# Fitting a minibinder to a phage head-tail adaptor

The starting design is a 73-residue, three-helix minibinder that lays its first two helices against the target, a Bacillus phage head-tail adaptor. All structures and binding effects here are computed, not measured.

Target: MAIERHRKTYNDGFVSVIEKKTIRNATKKVIGYENVEIIKLRFAELSCREMDMQLVNSVGKQLDRKIETLYAPIFKRKDVDNLTLKLRGVSYSIIKADRFQNSMYFYLQKVGGLDDTERTD

Starting design: SAADRLMDQIISLQEDVAYEFGDEDNEAADDLMEDLVDLNIALVAAKGKGLKKFQKIFKKLRKMFKKLLKAKQ

On binder helix 1, M7 and I11 cover target F14, acidic D8, E15 and D16 face target R7 and R42, and Y19 lies along the target's R5–R7 loop. Helix 2 follows the target's E37–K40 strand and reaches its P73 and R77.

## Helix 1 and the arginine-bearing loop

Problem: In round 1, what does Q14H do to the starting design?

Solution: It ranks far worse and is dropped. Glutamine only grazes target L41 and L70, whereas histidine settles against L70. Meanwhile, binder M7 loses target F14 and K40, and binder V44 loses target I38. Accommodating the rigid ring may shift the binder off these contacts.

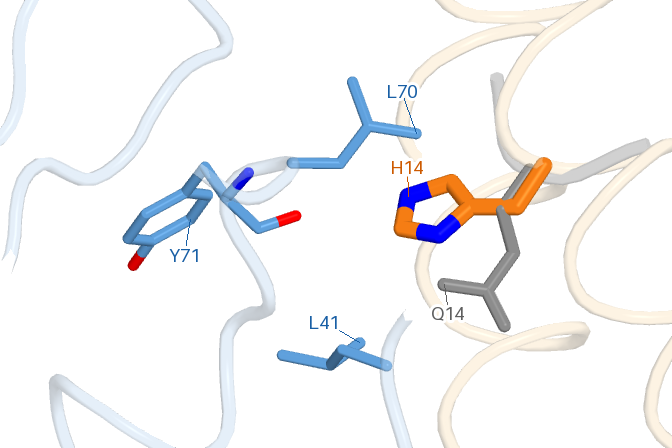
Q14H beside target L41, L70 and Y71, with the old side chain gray, the new one orange and target residues blue. The close-ups each come from a single predicted structure, whose polar contacts are dashed; only those that persist from model to model count as bonds in the text.

Problem: How does Y19R+I41E+A71K fare in round 2?

Solution: The calculation strongly disfavors it, so the start remains the running best. The edits replace binder Y19 on the target loop, put a charge where binder I41 meets hydrophobic target I39, and alter a position without steady contact. No reliable pose emerges, so the cause stays open.

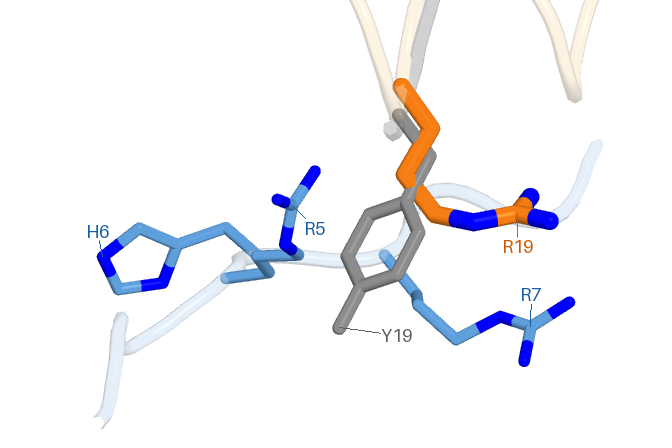
Y19R with target R5, H6 and R7.

Problem: What comes of S12E in round 3?

Solution: The ranking hardly moves, and serine stays. Although glutamate complements target R7 and R42 in charge, it only brushes them, as serine does. Being near an opposite charge does not guarantee a salt bridge.

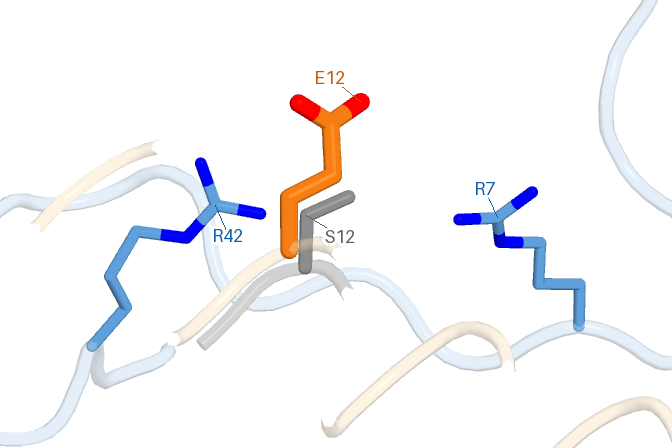
S12E near target R7 and R42.

## The central strand and the binder's third helix

Problem: Where does A3S+I41V+M64R land in round 4?

Solution: It ranks better and becomes the running best. The smaller valine keeps isoleucine's hydrophobic contact with target I39, while binder positions 3 and 64 have no steady target contact before or after. The contacts don't explain the gain, and no single edit can claim it.

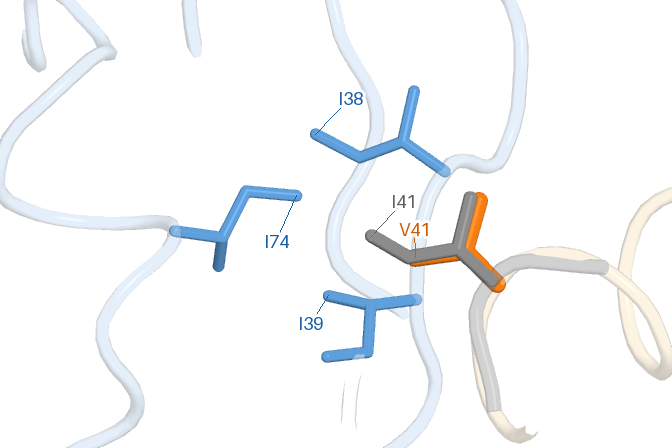
I41V among target I38, I39 and I74.

Problem: Round 5 brings I11H+V41E+K60S; what follows?

Solution: The set is predicted to impair binding and is discarded. Binder H11 hydrogen-bonds to the backbone of target R42 but gives up isoleucine's contact with target F14. Binder E41 pairs with target R77, while binder E34 loses that same partner. Position 60 stays off the interface. Uncovering the aromatic ring may cost something, and the new salt bridge looks like a mere trade.

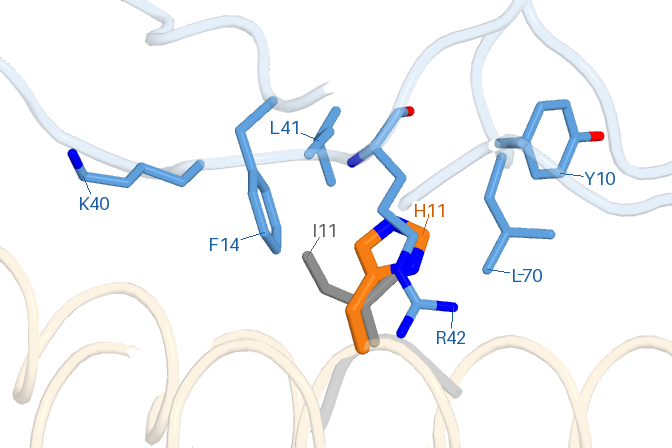
I11H with target F14, L41, R42 and L70.

Problem: Does K66R shift the ranking in round 6?

Solution: It comes out about level and is not kept. Both side chains are positive, and neither makes steady contact with the target from this spot on helix 3.

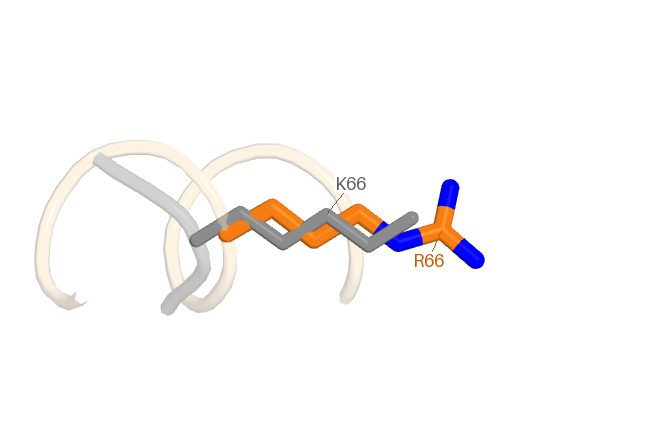
K66R, with no target residue near enough to draw.

Problem: What happens with M7E+V41W in round 7?

Solution: The pair ranks far worse and is set aside. The binder adopts a different pose: its E7 pairs with target R42, and its W41 leaves target I39 for F14 and K40, methionine's former partners. Lost hydrophobic cover, added bulk or both could drive the rearrangement.

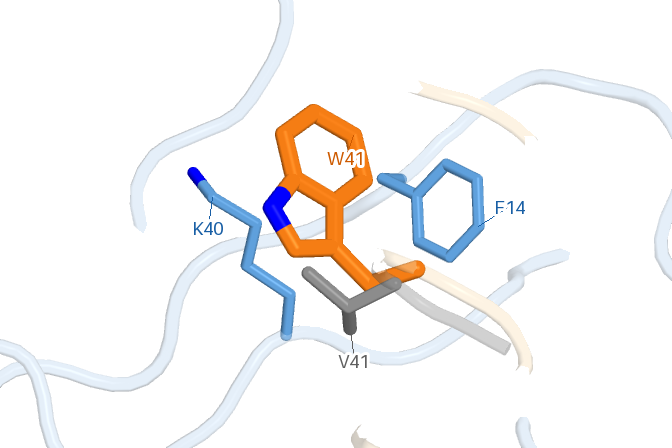
V41W near target F14 and K40, with the old binder laid onto the new pose.

## The charged face of helix 1

Problem: How does round 8's D4I+E15R+E20D compare with the running best?

Solution: It is heavily disfavored and goes no further. Binder I4 still touches target F14, and binder D20 gains a salt bridge to target R7. Position 15, however, loses its own bridge to that arginine and its snug fit against target Y10 and L70. Charge reversal beside a basic loop is a plausible cause, though it is not isolated.

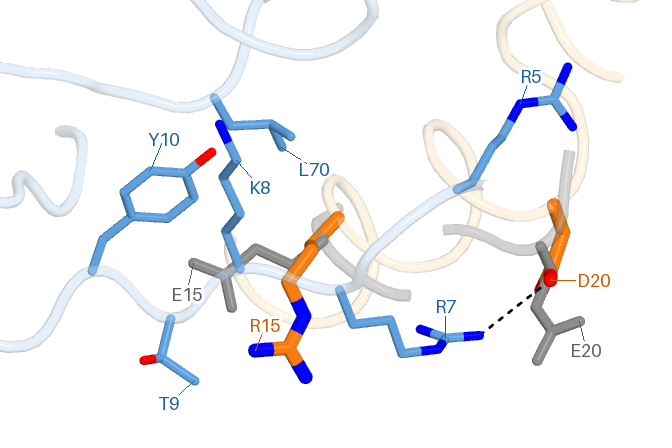
E15R and E20D with target R5, R7, K8, Y10 and L70.

Problem: What does round 9 make of D8M+E15K+M33L?

Solution: Predicted binding is much impaired, and the running best stands. The edits remove acids that pair with target R42 and R7, and replace the methionine against target P73. No dependable pose remains to inspect, but the result again suggests that this basic surface prefers acidic partners.

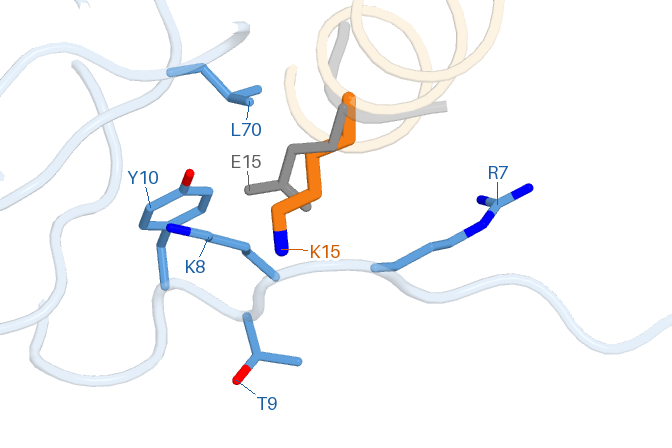
E15K with target R7, K8, Y10 and L70.

## Around the target's F14, L70 and central strand

Problem: What is the effect of I11L in round 10?

Solution: The calculation favors it, making it the running best. Leucine nestles against target F14, L41 and R42 just as isoleucine does, and binder A18 now reaches target L70. Moving the side-chain branch outward may improve the fit, and leucine generally suits helices better.

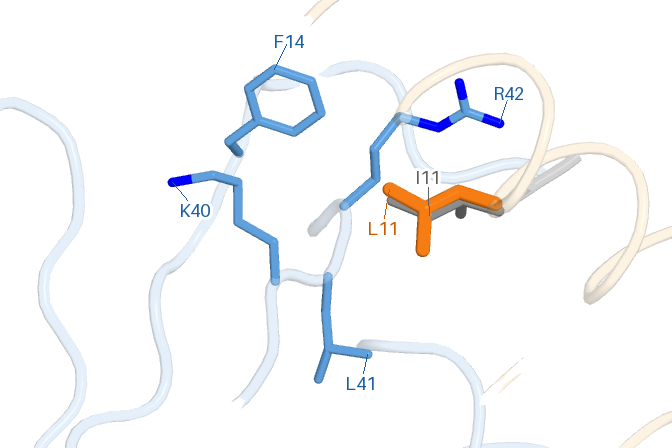
I11L against target F14, K40, L41 and R42.

Problem: How does S12D+Q14M do in round 11?

Solution: It ranks better, and both edits carry forward. Binder D12 keeps a backbone hydrogen bond with target R7 and turns serine's hydrogen bond to target R42 into a salt bridge. Binder M14 rests on target L70, which glutamine only skims, and its flexible, nonpolar chain may fit where histidine's ring does not. Either edit could supply the gain.

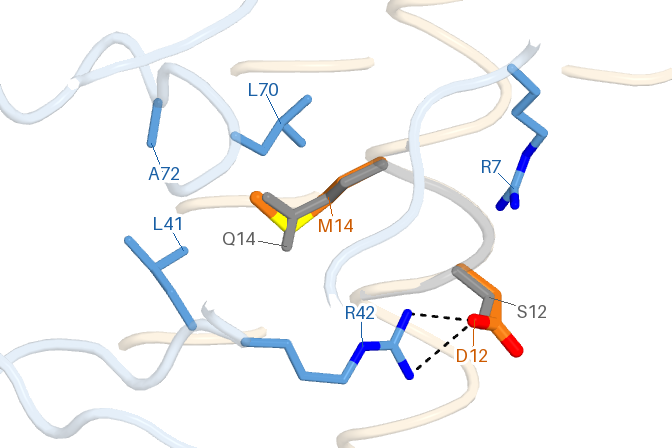
S12D and Q14M with target R7, L41, R42 and L70.

Problem: Where does V44A rank in round 12?

Solution: It ranks far worse, so valine stays. Valine spans target E37 and I39, whereas alanine reaches only E37. That bit of hydrophobic bulk appears important for seating helix 2 on the strand.

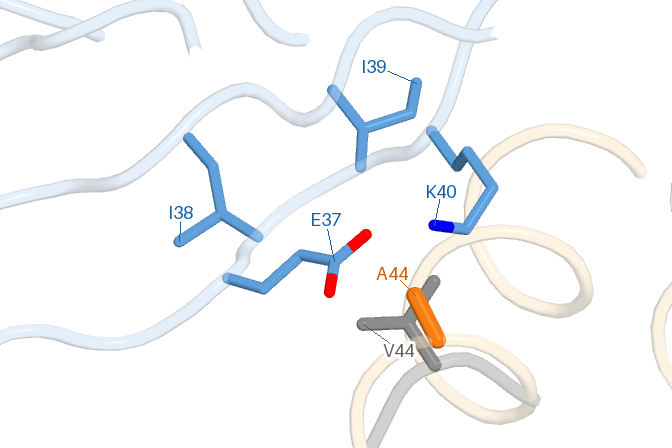
V44A along target E37, I38, I39 and K40.

Problem: What does M7Y bring in round 13?

Solution: Predicted binding is essentially unchanged, and methionine remains. Tyrosine lies against the same target residues, F14 and K40, suggesting that either large side chain can cover this patch.

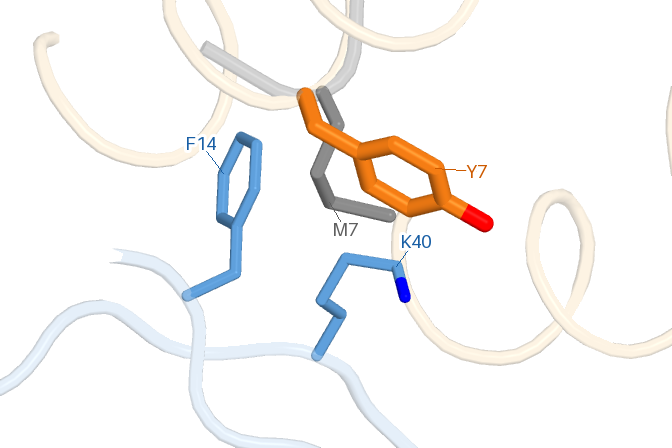
M7Y beside target F14 and K40.

## The backbone of the target's strand and loop

Problem: How does L11N+Y19F compare in round 14?

Solution: It roughly ties with the running best and is not adopted. Binder N11 loses leucine's contact with target F14 but hydrogen-bonds to the backbone of target K40 and R42, perhaps in compensation. Binder F19 retains tyrosine's loop contacts, so the hydroxyl seems unnecessary for them.

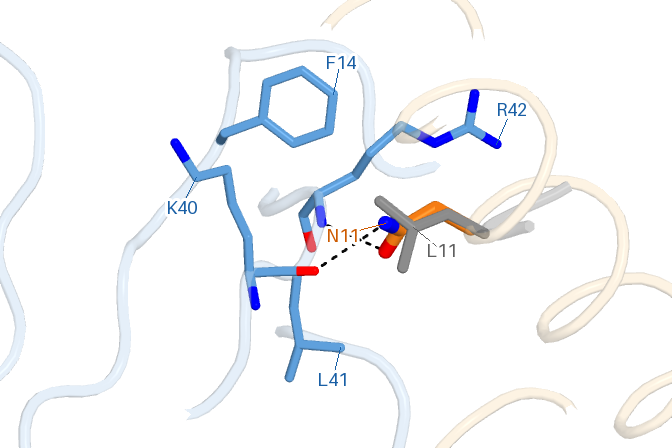
L11N with target F14, K40, L41 and R42.

Problem: What results from N40A+V41I in round 15?

Solution: The pair is disfavored and left behind. Binder A40 still touches target I39 but cannot make asparagine's hydrogen bond to the backbone of target K40. Binder I41 adds contact with target I74, and salt bridges appear elsewhere. The missing hydrogen bond may outweigh these additions, although V41I also undoes part of round 4.

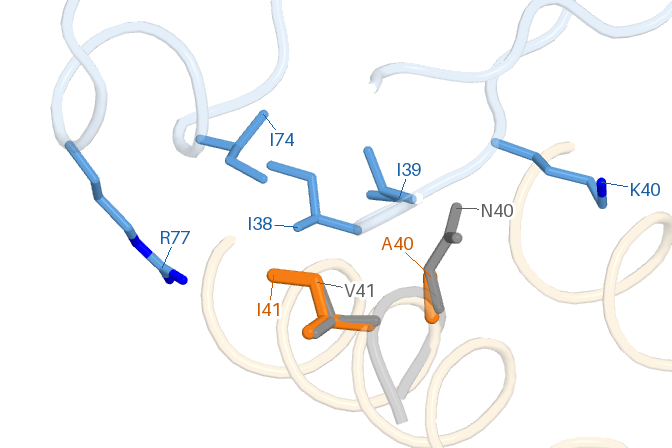
V41I and N40A near target I39, K40, I74 and R77.

Problem: In round 16, what does Y19R do alone?

Solution: It ranks about the same, and tyrosine stays. Arginine gives up the backbone hydrogen bond and close fit along target R5–R7, yet these contacts seem to matter little. This hints that round 2's drop involves its other edits, though the surrounding design differs.

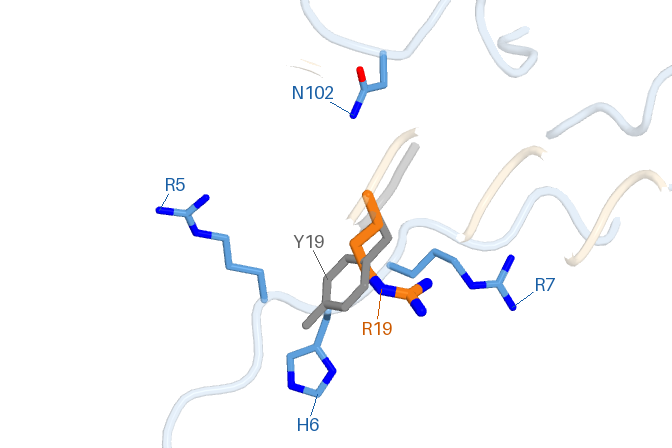
Y19R near target R5, H6, R7 and N102.

## The whole interface

The overall best design comes from round 11 and carries A3S+I11L+S12D+Q14M+I41V+M64R. It ranks far better than the start, with a confidently predicted interface.

Final design: SASDRLMDQILDLMEDVAYEFGDEDNEAADDLMEDLVDLNVALVAAKGKGLKKFQKIFKKLRKRFKKLLKAKQ

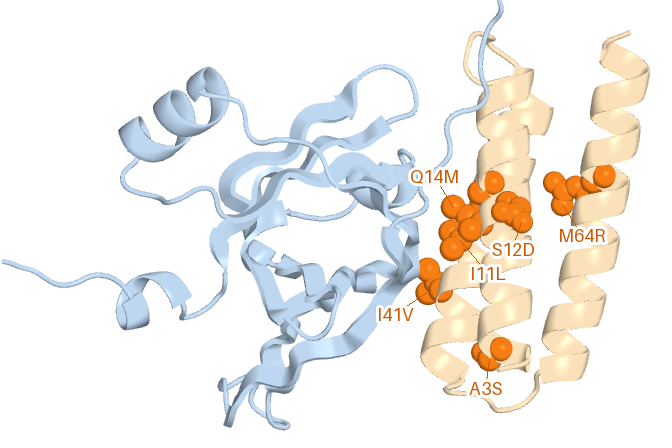
The final complex, with the target pale blue, the binder pale orange and side chains that differ from the start as orange spheres.

The predictions favor a hydrophobic center flanked by acids. On binder helix 1, that means methionine or tyrosine at 7 and leucine over isoleucine at 11, both covering target F14, though asparagine at 11 is tolerated alongside Y19F. Acids at binder 8, 12, 15 and 16 meet target R7 and R42, and methionine at 14 meets target L70, with the edits at 12 and 14 supported only as a pair. On helix 2, the favored residues are valine at 41 and 44 and a hydrogen-bonding asparagine at 40. Binder positions 19 and 66 look more permissive.

The calculation most clearly disfavors histidine at binder 14 and alanine at 44. Combined edits also caution against a positive charge at 15, an acid at 7, histidine at 11, alanine at 40, and glutamate or tryptophan at 41.